# A minibinder against an EthD domain-containing protein

## The starting design

The starting design was a helical minibinder of 72 residues, modelled against an EthD domain-containing protein from leotiomyceta.

Target sequence: MPWQKIDHHFTHPELDYNSHPNFQPCIKVSVFFRKIDSIDYDTFFGHWQTVHADLAVATLAFRNHIVRYAQHHQTPEMKERARSLGEGVLDYDGCAQLWVRTWDDWLAFYNSKEYAAALSDDCDRFMALPMTYMIGYENLVVGDASKRMGGKDGMDVEKLK

Starting binder sequence: EKKVTKEMREAAYKRFKNFYGESPAMKELAKKELTEEEFQAELAKVLEEYKKENPDVDYPKVSLRALMFGVI

A model of the two together, with the target as the first chain:
């Protein structure tokens, strides 16, 4: 049977079929990777949040094209917490999350010889390859927007019904 | 024993071209069904010959892994 829109009574009219979604004015790039076998997790996460992050943000390519950078650390403890709920867990240890304004900005960063030269030896120190990508748009439904990204806030969690 | 994917080989070719320039040898390498280790060894040879033929190109220190897989 083909899909049909259901006759839903919306608690929050901001989400109804005629309303505009709240896509932030950036492309979100998530890059997933694992720790190399030869180091422990404390070393992996500590290096990523310090030396690797410093090298990355110091490049012109980063400063010219990246609007926001966050690191999602999937620690062994958090993997175990998710498994204790009976859920499947993605087999990666880190997700680098980068926001760019346009696809051309991503390509300029992704194709940067400067960035590759600055980061290639350091990536080899702690990251297993290959990396896996999830690229798309961020619809901010609830919560505050980043001021520098220039998007609008989602709904206020304290005003949800 | 596992071969690198066609997509990965093509990305490596595009990255090589972007960093250094067009290389018929690199284009042909990207067509070969090789393991990761074999591809990396052939890539090293292609790059060394390319440097001899193109001495005016800038060759910052980028690892063979980075040419194959990128950085983040």
């Amino acid at each position: 049977m083909p899909w049909q829109k259901i006759d839903h009574h919306f608690t929050h009219p901001e989400l109804d079929y005629n309303s505009h979604p709240n896509f932030q004015p950036c492309i979100k790039v998530s890059v997933f990777f694992r720790k190399i076998d030869s180091i422990d997790y404390d070393t992996f996460f500590g290096h990523w949040q310090t030396v690797h992050a410093d090298l990355a943000v110091a490049t012109l390519a980063f400063r010219n094209h990246i609007v926001r950078y966050a690191q999602h650390h999937q620690t062994p403890e958090m993997k175990e917490r998710a498994r204790s709920l009976g859920e499947g867990v993605l087999d990666y240890d880190g997700c680098a999350q980068l926001w760019v304004r346009t696809w051309d900005d991503w390509l300029a960063f992704y194709n940067s010889k400067e960035y590759a030269a600055a980061l290639s030896d350091d990536c080899d120190r702690f990251m297993a390859l290959p990396m896996t990508y999830m690229i798309g748009y961020e619809n901010l439904v609830v919560g505050d927007a980043s001021k520098r990204m220039g998007g609008k806030d989602g709904m206020d969690v304290e005003k949800l019904k | 024993e596992k071969k690198v994917t066609k997509e990965m080989r093509e990305a490596a070719y595009k990255r090589f071209k972007n960093f250094y320039g067009e290389s018929p040898a690199m284009k042909e390498l990207a067509k070969k069904e090789l393991t990761e280790e074999e591809f990396q060894a052939e890539l090293a040879k292609v790059l060394e010959e390319y440097k001899k033929e193109n001495p005016d190109v800038d060759y910052p220190k980028v690892s063979l892994r980075a040419l194959m897989f990128g950085v983040i």

The binder's first helix lay beside target Y110 to A116, and the loop carrying binder residues 58 to 63 followed the target surface from K113 to D124. Its fourth helix reached target L129 and P130, and its terminal V71 and I72 sat among largely nonpolar side chains. All structures and outcomes here are predictions, with no affinity measurements behind them.

Each design was made from, and compared with, the best one so far, called the incumbent.

## The C-terminus and its neighbouring loop

Design 1 combined N18S, F19L and I72K. N18 had hydrogen-bonded to the backbone of target N111, F19 had rested against target S112, K113 and A116, and I72 had nestled among target V31, L98, M127 and M131. The result was a large predicted loss, with no reliable binding mode. A charge in nonpolar surroundings was a plausible cause, although the replacements were not separated.

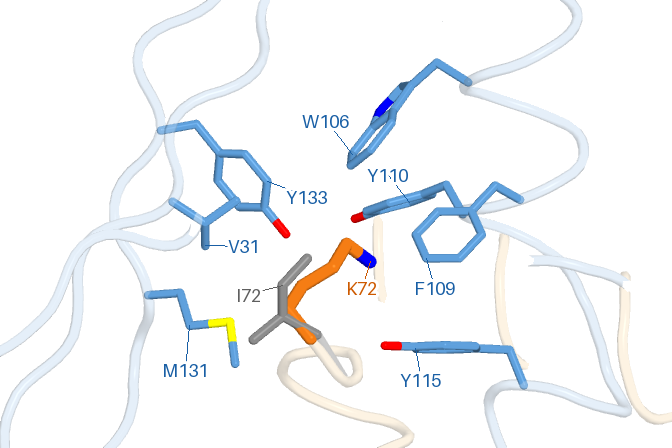
I72K near target V31, Y115 and M131, with the old side chain in gray, the new one in orange and target residues in blue. In every panel, a dashed line is a polar contact in that particular model; only those that persist from model to model count as bonds in the text.

Design 2 carried only I72E, at the pocket residue whose backbone also hydrogen-bonded to target H52 and Y115. It was a much poorer predicted binder and could not be placed with confidence. Burying a carboxylate there probably cost too much lost hydration.

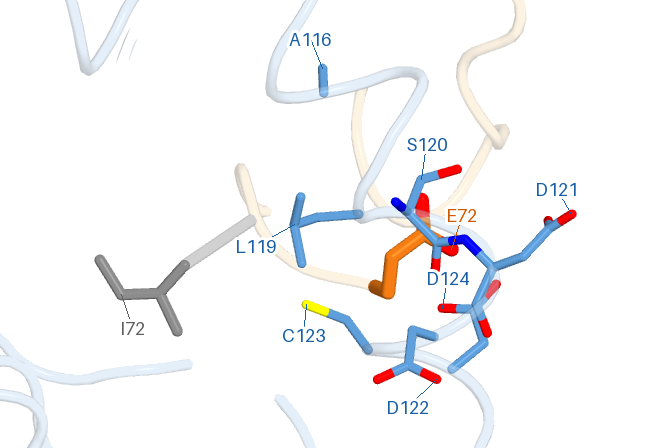
I72E laid onto the earlier pose, with target L119, S120 and C123.

In design 3, D58E lengthened a loop residue whose backbone had bonded to target K113. The replacement was predicted to be neutral. E58 made no persistent contact, and binder P60 and V62 left target A117, while binder S63 gained a hydrogen bond to target S120. These shifts may have offset one another.

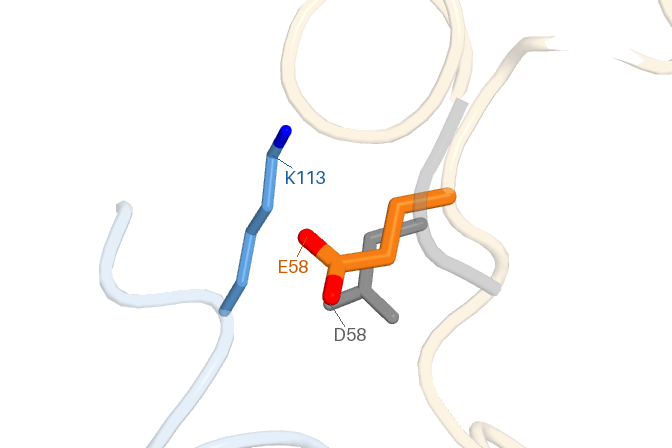
D58E beside target K113.

Design 4 introduced V71A, where valine had touched target Y115, A116, L119, S120 and C123. This was expected to hurt, and the pose became uncertain. Alanine was probably too small to cover that patch.

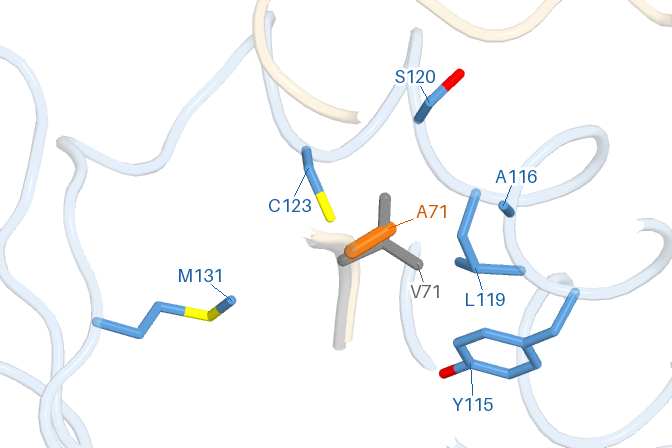
V71A with target Y115, A116, L119 and C123.

V62I, in design 5, enlarged a side chain lying over target A116 and A117. It brought a predicted gain and became the incumbent. I62 kept the same partners, and binder K61 now also leaned against target D121. The extra carbon may have covered the small alanines more fully.

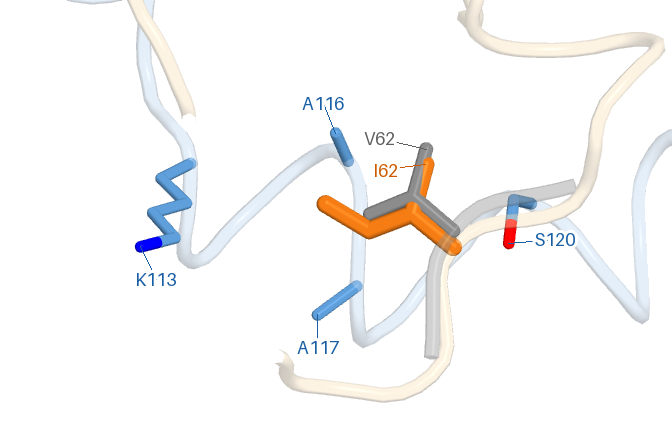
V62I with target A116 and A117.

## The first helix, loop and pocket

Design 6 joined N18S, V57I, D58N and I72T. N18 had bonded to target N111, V57 had grazed target K113, D58 had bonded to that lysine, and I72 had occupied the pocket. A large loss was predicted, and no dependable pose emerged. The smaller, more polar threonine may have suited the pocket badly, but its share was unknown.

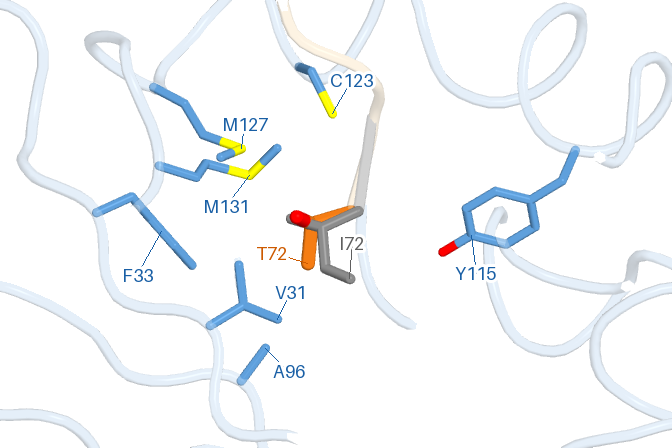
I72T with target V31, F33, M127 and M131.

Design 7 made P60W, R65L and I72V. P60 had touched target K113 and A117, R65 had formed a salt bridge with target D124 and bonded to the backbone of target D124 and M127, and I72 had lain in the pocket. Together they were predicted to be strongly deleterious. W60 kept proline's partners, L65 merely touched target D124, and V72 exchanged target L98 for F33. Binder K61 also lost its salt bridge to target D121. Looser pocket filling or a loop disturbed by tryptophan could have contributed.

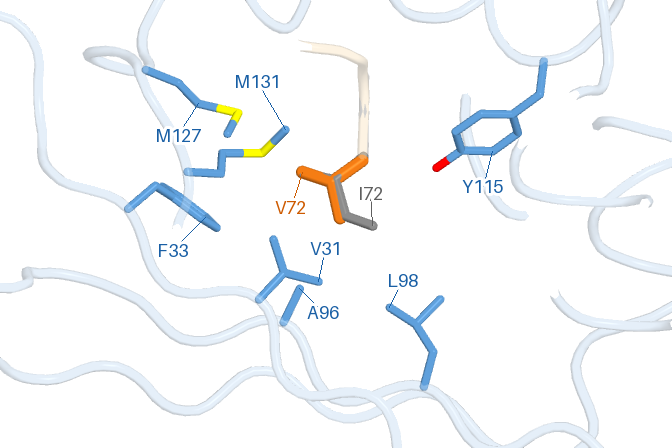
I72V with target V31, F33, L98 and M131.

R15I, F19M, S63E and F69W made up design 8. R15 had hydrogen-bonded to target Y110, F19 had covered target S112, K113 and A116, S63 had bonded to target S120 and D124, and F69 had touched target L129. Predicted binding fell sharply, leaving no trustworthy pose. Among several possible causes, E63 might have been repelled by target D121 and D124.

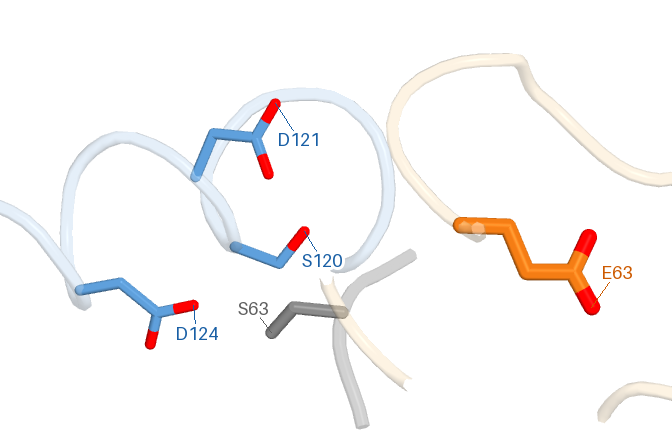
S63E laid onto the earlier pose, with target S120, D121 and D124.

Design 9 carried N18D, F19R and R65H, replacing residues that had engaged target N111, K113 and D124, respectively. It was a far poorer predicted binder, with an unresolved placement. An arginine beside target K113 could have been unfavourable, though no single replacement could be blamed.

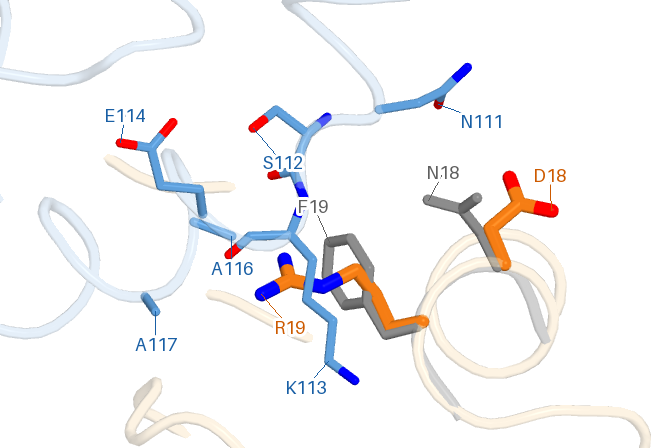
F19R and N18D laid onto the earlier pose, with target N111, K113 and A116.

In design 10, F19Y added a hydroxyl to the ring that lay against target S112, K113 and A116. Predicted binding was essentially unchanged, and the incumbent stayed. Y19 lost touch with target S112 but kept the other contacts, including its backbone bond to K113, suggesting that either ring served.

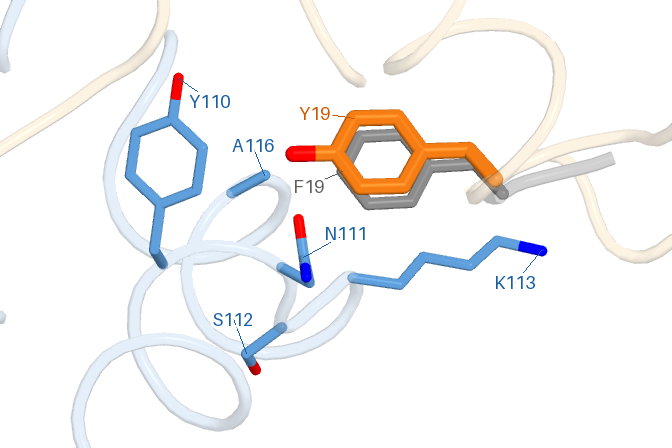
F19Y with target S112, K113 and A116.

Design 11 combined R15T, D58S, F69Y and I72D, at positions that had contacted target Y110, K113, L129 and the pocket, respectively. The set was expected to hurt greatly and gave no credible pose. As with glutamate, an acid at binder position 72 might alone have been enough.

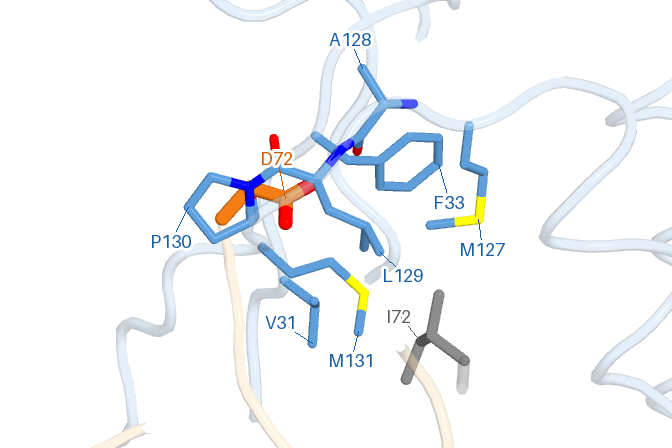
I72D laid onto the earlier pose, with target V31, F33 and M131.

Design 12 brought together N18S, P60L, S63T and I72L. The original residues had met target N111, K113 and A117, S120 and D124, and the pocket, in that order. The predicted loss was large. S18 only brushed target N111, L60 kept proline's partners, T63 lacked the bond to target D124, and L72 traded target M127 for F109. The salt bridge from binder K61 to target D121 also disappeared. Weakened polar contacts and a differently shaped pocket residue may both have mattered.

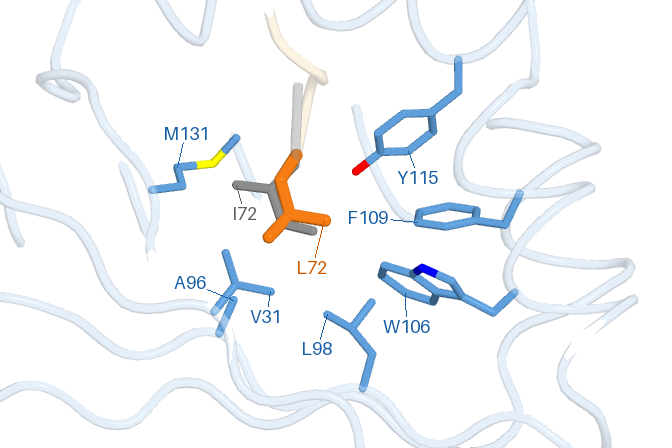
I72L with target V31, L98, F109 and M131.

## The interface rim and the scaffold

Design 13 comprised F19Y, Y50H and K61H. F19 had lain against target S112, K113 and A116, Y50 had made no lasting target contact, and K61 had paired with target D121. This was a better predicted binder, and it became the incumbent. Y19 behaved as in design 10, H50 stayed off the interface, and H61 hydrogen-bonded to target D121. Since F19Y alone had been neutral, one or both histidines probably supplied the gain.

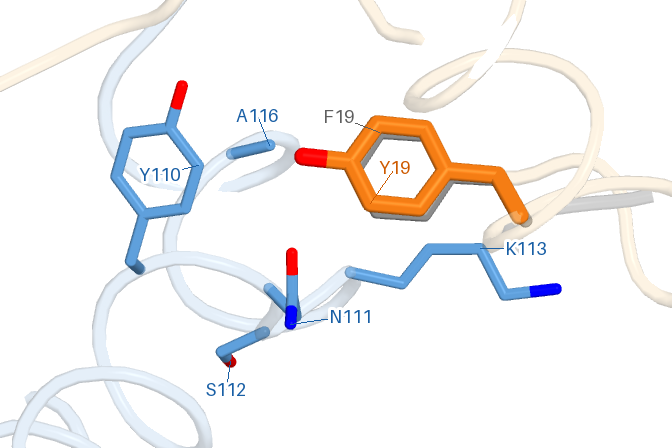
F19Y with target N111, K113 and A116.

Design 14 made V71M, on the patch formed by target Y115, A116, L119, S120 and C123. The predicted effect was neutral, and valine was retained. M71 lost target L119 and S120, while binder I72 gained target F33 and binder R65 bonded to the backbone of target C123. The patch apparently accepted a longer nonpolar side chain.

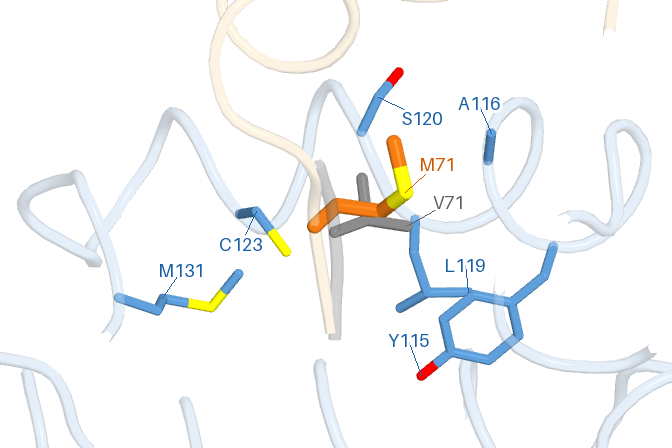
V71M with target Y115, A116 and C123.

V4L, Q40K, P60V and R65S formed design 15. V4 and Q40 had lacked stable target contacts, P60 had touched target K113 and A117, and R65 had lain against target D124 and L129 while bonding to the M127 backbone. The combination was predicted to be beneficial and became the incumbent. L4 and K40 remained uninvolved, V60 kept proline's partners, and S65 only skimmed target D124 and L129. The contacts did not explain the gain, but arginine was evidently dispensable here.

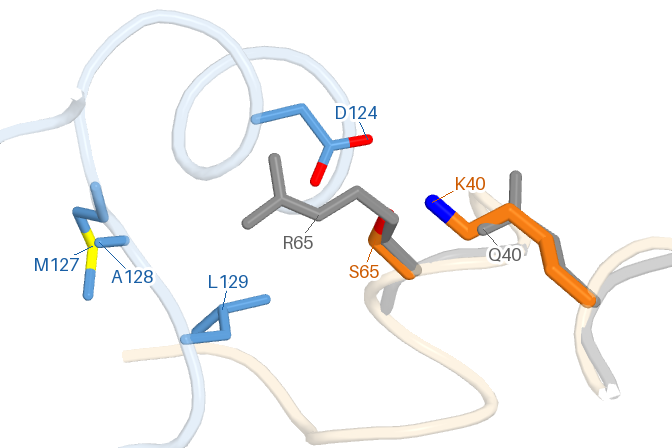
R65S and Q40K, shown with target D124, M127 and L129.

Design 16 introduced I62E, S65D, F69I and I72Q. I62 had covered target A116 and A117, S65 had lain near target D124, F69 had rested on target L129 and P130, and I72 had filled the pocket. A large predicted loss followed, without a convincing pose. Polar groups on nonpolar surfaces and an acid near target D124 were all possible causes.

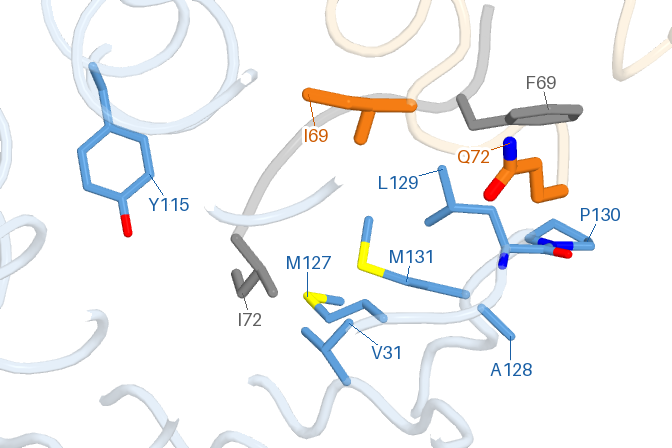
I72Q and F69I laid onto the earlier pose, with target V31, L129, P130 and M131.

Design 17 carried N18I, Y19E, D58T and F69M. N18 had bonded to target N111, Y19 had covered target K113 and A116, D58 had by now formed a salt bridge with that lysine, and F69 had touched target L129 and P130. The set was predicted to be highly deleterious, and the binder's position was uncertain. Losing both rings and the polar links together may have been too much.

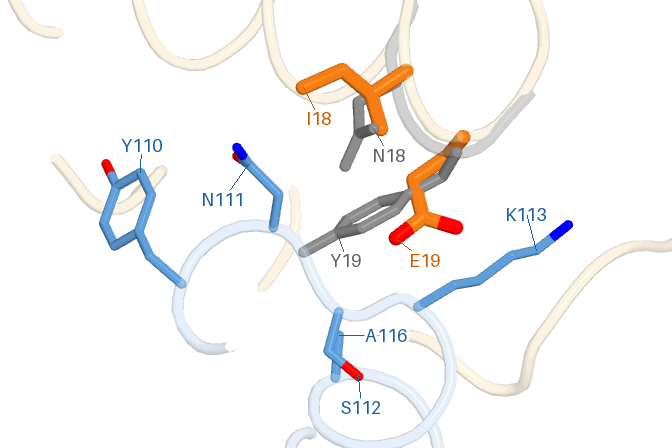
Y19E and N18I laid onto the earlier pose, with target N111, K113 and A116.

In design 18, P24K altered a second-helix residue with no sustained target contact. No appreciable change in binding was predicted, and the incumbent stood. K24 likewise stayed clear of the target, which probably explained the result.

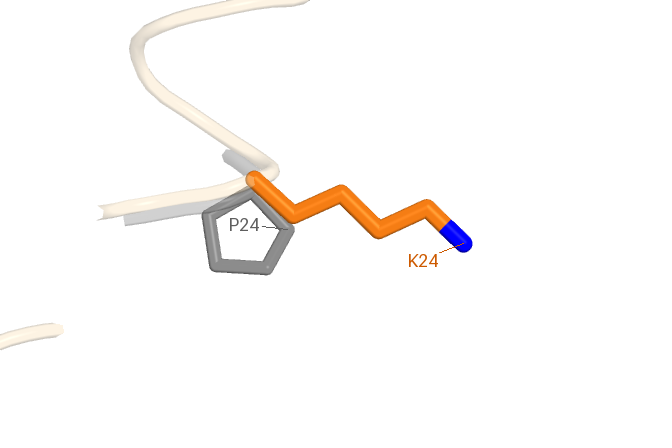
P24K, with no target residue close enough to be drawn.

## What the predictions favored

Design 15 was the best overall, a far better predicted binder than the start, with a confidently modelled interface. It carried V4L, F19Y, Q40K, Y50H, P60V, K61H, V62I and R65S.

Final binder sequence: EKKLTKEMREAAYKRFKNYYGESPAMKELAKKELTEEEFKAELAKVLEEHKKENPDVDYVHISLSALMFGVI

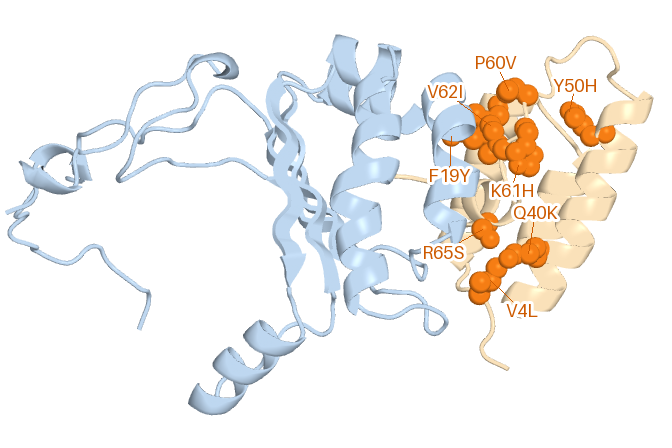
The whole final complex, with the target in pale blue, the binder in pale orange and side chains that differ from the start as orange spheres.

The predictions favored a nonpolar C-terminal anchor. Binder I72 filled the pocket of target V31, L98, M127 and M131, with its backbone bonded to target H52 and Y115. Every design that replaced it fared far worse, although only glutamate was tested alone. Binder position 71 suited valine or methionine over alanine. Isoleucine was preferred to valine at binder position 62, over target A116 and A117, and either phenylalanine or tyrosine served at 19. Binder F69 remained against target L129 and P130, but was never varied alone.

Around these contacts, the best design kept polar links from binder R15, N18, D58 and H61 to target Y110, N111, K113 and D121, respectively, and from binder S63 to target S120 and D124. It needed no arginine at binder position 65. The predictions argued most clearly against putting an acid in the pocket or shrinking binder V71, and more tentatively against placing acids beside target D121 and D124.